A small site built from helices and loops poses a mixed chemical problem: a binder must cover nonpolar side chains while finding partners for nearby charges and exposed backbone. Here the site belonged to a tail fiber assembly protein from Hafnia, and the binder was an antibody Fv. Every structure was computed, and every judgment of binding was inferred from those structures without measurement.

Target: MFDNAVIKNPRTNNKAIYIDLDIDCDGEIYPYTATPTDTEVSSVVLYHRALAGDFGEVVILDRDFAAENEAIKSERIGEADRQIALLNDAIELDMATEGEKEAFTTWRKYRVLLNRIDTNGHDIEWPTPPQ

Starting design: VH: QVQLVQSGAEVKKPGASVKVSCKASGYIITSRALSWVRQAPGQGLEWMGVIWPRGDTEYAQKLQGRVTMTTDTSTSTAYMELRSLRSDDTAVYYCARLPSPEKAVWGQGTTVTVSS VL: DIQMTQSPSSLSASVGDRVTITCRASEDIGLNLSWYQQKPGKAPKLLIYAAEVLLTGVPSRFSGSGSGTDFTLTISSLQPEDFATYYCQQLLGSYTFGQGTKLEIK

Predicted starting complex, target first:
Amino acid sequence: MFDNAVIKNPRTNNKAIYIDLDIDCDGEIYPYTATPTDTEVSSVVLYHRALAGDFGEVVILDRDFAAENEAIKSERIGEADRQIALLNDAIELDMATEGEKEAFTTWRKYRVLLNRIDTNGHDIEWPTPPQ
Amino acid sequence: QVQLVQSGAEVKKPGASVKVSCKASGYIITSRALSWVRQAPGQGLEWMGVIWPRGDTEYAQKLQGRVTMTTDTSTSTAYMELRSLRSDDTAVYYCARLPSPEKAVWGQGTTVTVSS
Amino acid sequence: DIQMTQSPSSLSASVGDRVTITCRASEDIGLNLSWYQQKPGKAPKLLIYAAEVLLTGVPSRFSGSGSGTDFTLTISSLQPEDFATYYCQQLLGSYTFGQGTKLEIK
Repeated sequence: MFDNAVIKNPRTNNKAIYIDLDIDCDGEIYPYTATPTDTEVSSVVLYHRALAGDFGEVVILDRDFAAENEAIKSERIGEADRQIALLNDAIELDMATEGEKEAFTTWRKYRVLLNRIDTNGHDIEWPTPPQ
Repeated sequence: QVQLVQSGAEVKKPGASVKVSCKASGYIITSRALSWVRQAPGQGLEWMGVIWPRGDTEYAQKLQGRVTMTTDTSTSTAYMELRSLRSDDTAVYYCARLPSPEKAVWGQGTTVTVSS
Repeated sequence: DIQMTQSPSSLSASVGDRVTITCRASEDIGLNLSWYQQKPGKAPKLLIYAAEVLLTGVPSRFSGSGSGTDFTLTISSLQPEDFATYYCQQLLGSYTFGQGTKLEIK
């Protein structure tokens, strides 16, 4: 609830997804992210009010593609780590099926390719995740 | 008091263009999103598009390529131009301060009739 | 485009009745829904936004509920001034309206 608050400084790098706001409660500034997909009515209301200009013009932030690519790389390496760990257990216990042995090699190759990605480059070719 | 006052009725032939104006008073016209909505006789409401405070526009897919929405801050007036008119473009055209939920205001409507 | 389907298309009711109008979205729109009232020859009037939030000055007999794909406008005790056409509008994308529900006096 934002009664008696002043809402200001709307900003985003993707207005279809979210708008960040500052909520000023008697001089204390609380950052807040308003989204149209929120289950909280107040967030959805603030998102549409901000988008419409009620808190001033929404500042469009420059996207940091390197940071976005690094987040993608980190997430995909994390999934590869999880898959490899599960398959390795079966291999170390001499319980792996032929399919599991093949998946182990495929996931490890995928992780090698991911680690070689330069996230500061443009036109990144992401390796295809194993199925 | 916030008001949106629209231009008068228009009669056009198929293939022509129409440009409806919407004059704002009581606020700075570029400070809020402004939408255009039309309503054919006996039919429901149809959203046409919006111009955002930054000046960027979004149009209904059905109207892409035929519609242009602009503002003129010096006269506090928004414009909607619809080109290549067809008989099924006959409607009342509204400007409205949408999607601003607490400050929604509608113009009085402009009747555009497209007939041969 | 997200399609909005209202039910019923028309409704006859008496002063004092409780009326329920529904709106269904073709996909999940969360809470991004508004309700409008329109009288003949007049511009629409916003009643409810964010599915459930009553606009200042709208009588408390109006209420909205729902989220996701199914939404309801309720008038708890009809008054003579409530006979009008009602529209829902989704606000998640192309801002489409429902086809309308005409509420007539019985």

Binder residues are marked HC (heavy chain) or LC (light chain) and numbered sequentially along each chain. The working design was the best one at each stage, beginning with the starting design.

## Variant 1: HC 52 and 100

According to the prediction, the HC p.Trp52Lys + HC p.Ser100Gly variant bound far worse than the working design. HC Trp52 in CDR-H2 had rested against target Leu51, while HC Ser100 in CDR-H3 had grazed target Ala52 and Asp54. The variant could not be placed reliably. Trading an aromatic surface for a charge beside leucine was a plausible cause, although neither replacement was tested alone.

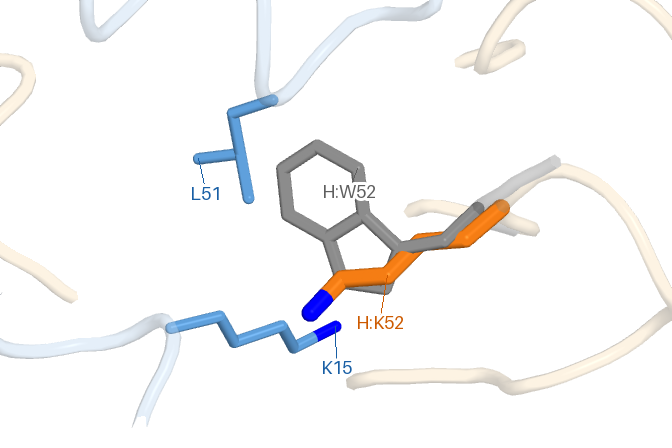
HC p.Trp52Lys is overlaid on the earlier pose near target Lys15 and Leu51, with the old side chain gray, the new one orange and the target blue. Throughout, dashed lines are the polar contacts of just the one model drawn; the discussion ignores those that don't recur across predictions.

## Variant 2: LC 32

Compared with the working design, LC p.Asn32Ser ranked lower for predicted binding. In CDR-L1, the asparagine had packed against target Pro36 and hydrogen-bonded to both its backbone and target His48. Serine left the binding geometry uncertain, perhaps because it was too short to bridge these partners.

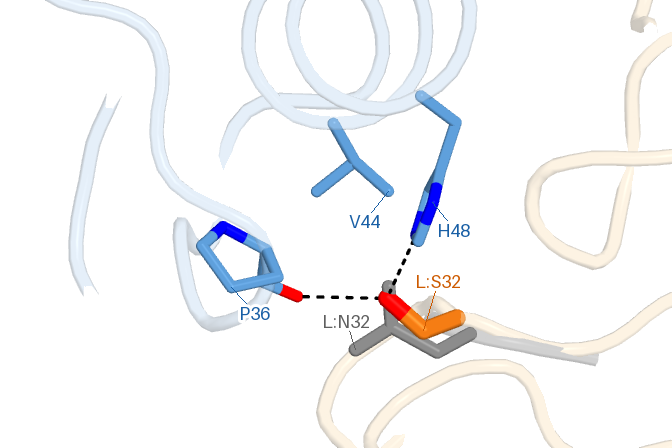
LC p.Asn32Ser is shown with target Pro36, Val44 and His48.

## Variant 3: HC 58 and LC 31

With HC p.Glu58Met + LC p.Leu31Met introduced, computed affinity fell. HC Glu58 in CDR-H2 had only brushed target Lys15, whereas LC Leu31 in CDR-L1 had nestled against target Val41 and Val44. No dependable complex emerged, and this pair alone could not show which replacement was responsible.

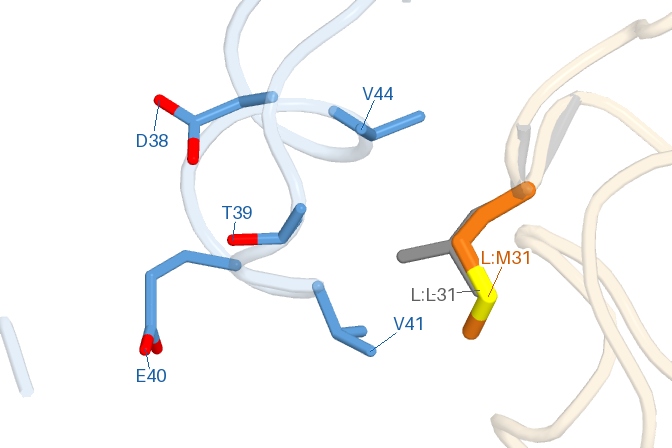
LC p.Leu31Met is overlaid on the earlier pose beside target Asp38, Thr39, Glu40, Val41 and Val44.

## Variant 4: HC 31 and LC 50

HC p.Ser31Arg + LC p.Ala50Trp was a large loss for predicted binding. Both original residues had made glancing contact: HC Ser31 in CDR-H1 with target Ala52 and Gly53, and LC Ala50 in CDR-L2 with target Val41 and Val45. The new arrangement was unresolved, but either bulky side chain might have crowded the interface.

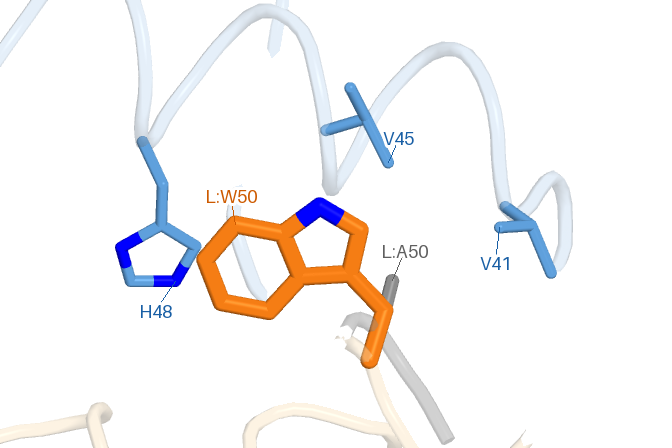
LC p.Ala50Trp is shown with target Val41, Val45 and His48.

## Variant 5: HC 56 and LC 32

When HC p.Asp56Tyr + LC p.Asn32Ile was applied, modelled binding weakened sharply. Tyrosine lacked the charge for the CDR-H2 salt bridge to target Lys15, and isoleucine lacked the polar groups to bond with target Pro36 and His48. Either deficit could have mattered, and no trustworthy orientation was found.

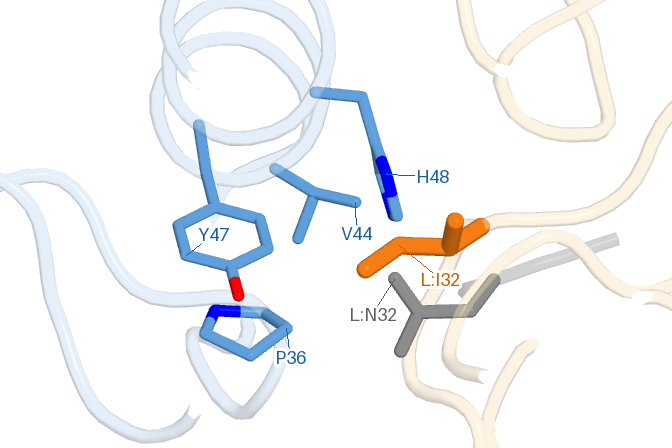
LC p.Asn32Ile is overlaid on the earlier pose among target Pro36, Val44, Tyr47 and His48.

## Variant 6: LC 31

LC p.Leu31Met was made alone, and the predicted outcome was a steep decline. The complex was again ill-defined, so this replacement could have sufficed for the loss in variant 3. Both residues are hydrophobic, which suggested that target Val41 and Val44 suited leucine's branched shape better than methionine's flexible chain.

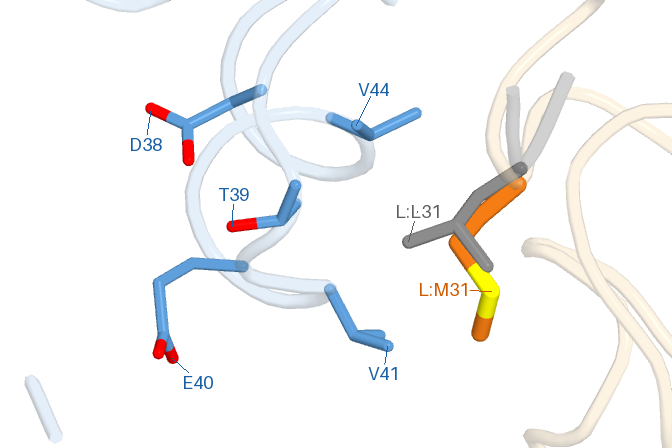
LC p.Leu31Met is overlaid on the earlier pose near target Asp38, Thr39, Glu40, Val41 and Val44.

## Variant 7: LC 32

The LC p.Asn32His variant was predicted to bind far worse than the working design. Its placement was uncertain. Histidine can form hydrogen bonds, but its ring probably could not reproduce the amide's geometry between target Pro36 and His48.

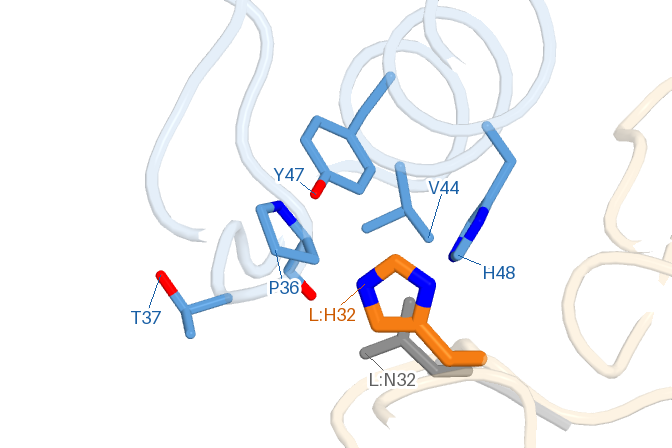
LC p.Asn32His is overlaid on the earlier pose among target Pro36, Thr37, Val44, Tyr47 and His48.

## Variant 8: LC 92

Against the working design, LC p.Leu92Met ranked higher for computed binding and was carried forward. In CDR-L3, leucine had packed against target Pro36, whereas methionine lightly touched both Pro36 and Thr37. These contacts did not explain the gain.

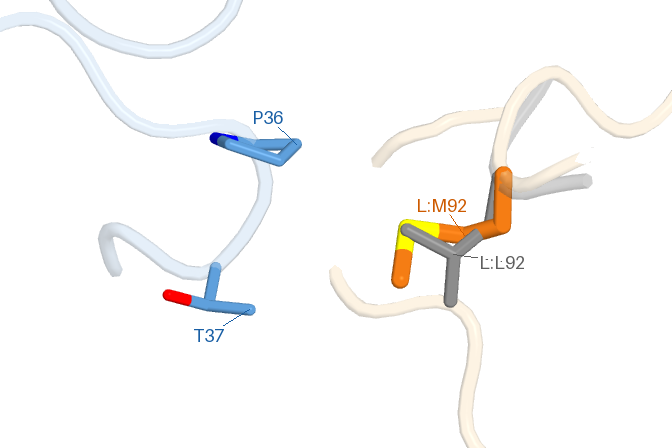
LC p.Leu92Met is shown with target Pro36 and Thr37.

## Variant 9: HC 54

With HC p.Arg54Leu introduced, expected affinity dropped. Leucine preserved this CDR-H2 position's packing against target Glu57 and Ile60 and removed a positive charge near target Lys15. That might have been expected to help, and the contacts offered no clear reason for the decline.

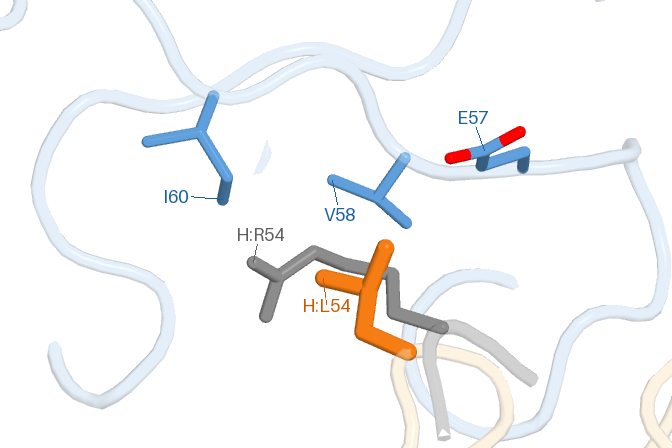
HC p.Arg54Leu is shown with target Glu57, Val58 and Ile60.

## Variant 10: LC 91

LC p.Leu91Gly was a loss for modelled binding. The CDR-L3 leucine had lain against target His48, which glycine scarcely reached. The histidine ring apparently benefited from a nonpolar side chain beside it.

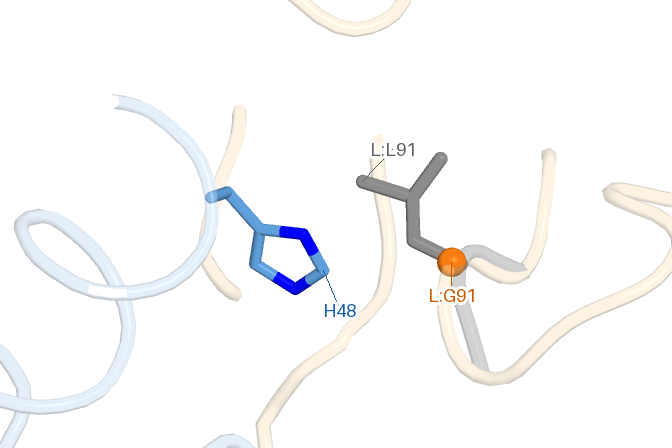
LC p.Leu91Gly is shown with target His48.

## Variant 11: LC 30

When LC p.Gly30Phe was applied, predicted binding strengthened, and the variant became the working design. The CDR-L1 glycine had made no consistent contact, but phenylalanine settled against target Thr37. Its ring probably helped by covering previously unused surface.

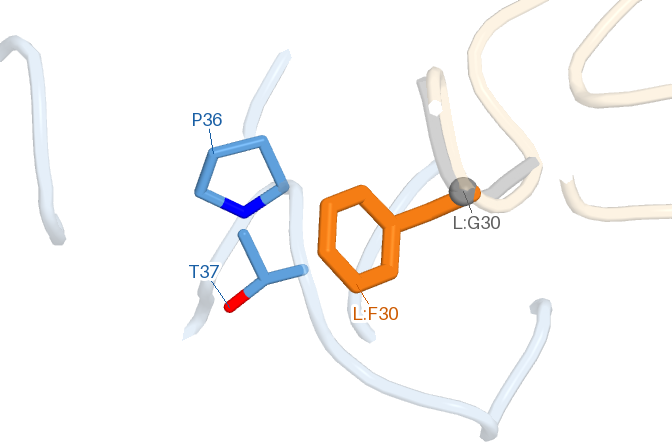
LC p.Gly30Phe is shown with target Pro36 and Thr37.

## Variant 12: LC 30

The next replacement, LC p.Phe30Ile, brought a decline in computed binding. Isoleucine still met target Thr37, but HC Pro99 lost its packing against target Ala52. A broad, flat ring may have seated the whole Fv better than a branched side chain did.

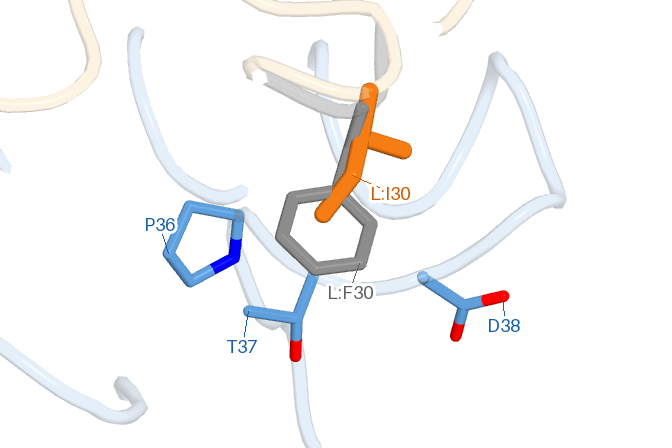
LC p.Phe30Ile is shown with target Pro36, Thr37 and Asp38.

## Variant 13: HC 32 and 54

According to the prediction, HC p.Arg32Tyr + HC p.Arg54Gly bound better than the working design, which it succeeded. In CDR-H1, tyrosine kept arginine's packing against target Gly53 but gave up a hydrogen bond to that residue's backbone, along with packing and a salt bridge to target Asp54. HC Arg54 had by then formed a salt bridge to target Glu57 while packing against it and Ile60; glycine merely skimmed Glu57.

Elsewhere, HC Glu102 lost its salt bridge to target Arg49, while HC Pro53 gained packing against target Ala52 and HC Lys103 against target Asp54. A closer fit may have outweighed the lost ion pairs, but neither replacement could be credited separately.

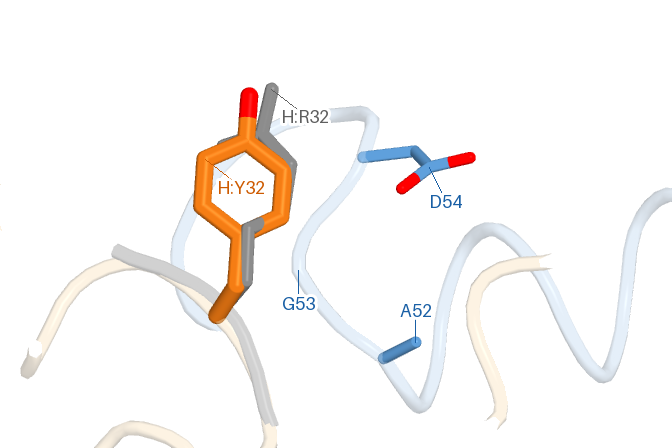
HC p.Arg32Tyr is shown with target Ala52, Gly53 and Asp54.

## Variant 14: LC 91

Beside the working design, LC p.Leu91Ile ranked about equally for predicted binding, and leucine was retained. Isoleucine maintained the packing against target His48, which framework residue LC Tyr49 now also contacted. Together with variant 10, this suggested that nonpolar bulk mattered more here than exact branching.

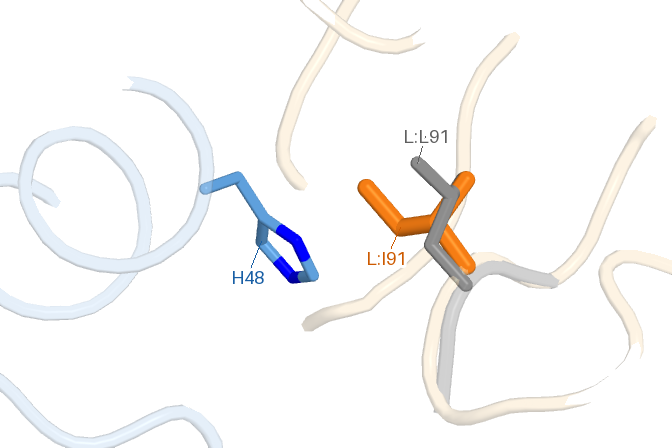
LC p.Leu91Ile is shown with target His48.

## Variant 15: LC 32

With LC p.Asn32Asp introduced, modelled affinity fell steeply. Aspartate packed against target Pro36 and His48 and still hydrogen-bonded to the latter, but the bond to the Pro36 backbone disappeared, as did LC Met92's packing there. Proline's backbone can only accept a hydrogen bond, so exchanging an amide donor for a carboxylate was the likely cause.

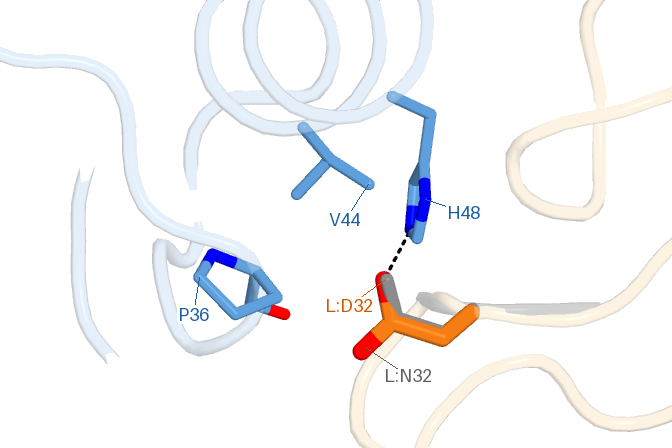
LC p.Asn32Asp is shown with target Pro36, Val44 and His48.

## The final design

Variant 13 was the best overall, combining LC p.Gly30Phe + LC p.Leu92Met + HC p.Arg32Tyr + HC p.Arg54Gly. It was predicted to bind far better than the starting design, through a confidently modelled interface.

Final design: VH: QVQLVQSGAEVKKPGASVKVSCKASGYIITSYALSWVRQAPGQGLEWMGVIWPGGDTEYAQKLQGRVTMTTDTSTSTAYMELRSLRSDDTAVYYCARLPSPEKAVWGQGTTVTVSS VL: DIQMTQSPSSLSASVGDRVTITCRASEDIFLNLSWYQQKPGKAPKLLIYAAEVLLTGVPSRFSGSGSGTDFTLTISSLQPEDFATYYCQQLMGSYTFGQGTKLEIK

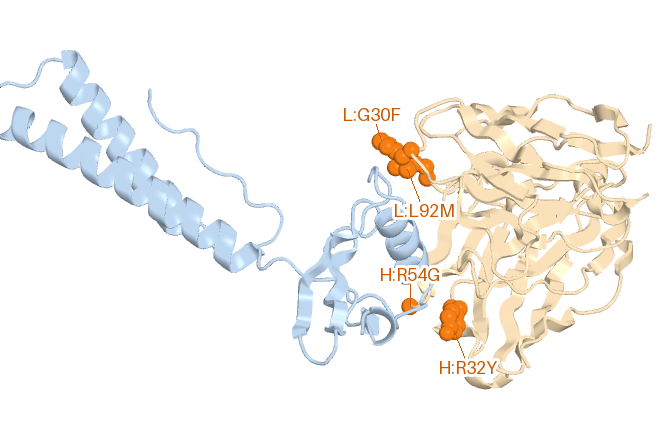
The final complex is shown with the target pale blue, the binder pale orange and the side chains that differ from the start as orange spheres.

On the light chain, the predictions favored asparagine at LC 32 to bridge target Pro36 and His48, and leucine at LC 31 against target Val41 and Val44. They also favored phenylalanine at LC 30 over target Thr37, methionine at LC 92 beside target Pro36, and leucine or isoleucine at LC 91 against target His48.

On the heavy chain, they favored tyrosine at HC 32 together with glycine at HC 54. HC Trp52 against target Leu51 and HC Asp56 opposite target Lys15 appeared worth keeping, although each was changed only in combination. HC Ala33, Pro53 and Pro99 surrounded target Ala52, with HC Ala33 supplying a backbone hydrogen bond, while HC Ser100 and Lys103 engaged target Asp54.

The predictions argued against replacing LC Asn32 and against methionine at LC 31, glycine at LC 91, isoleucine in place of LC Phe30, leucine at HC 54, and enlarging HC 31 and LC 50 together. Overall, they favored well-fitted packing and precisely placed hydrogen bonds over a larger number of salt bridges.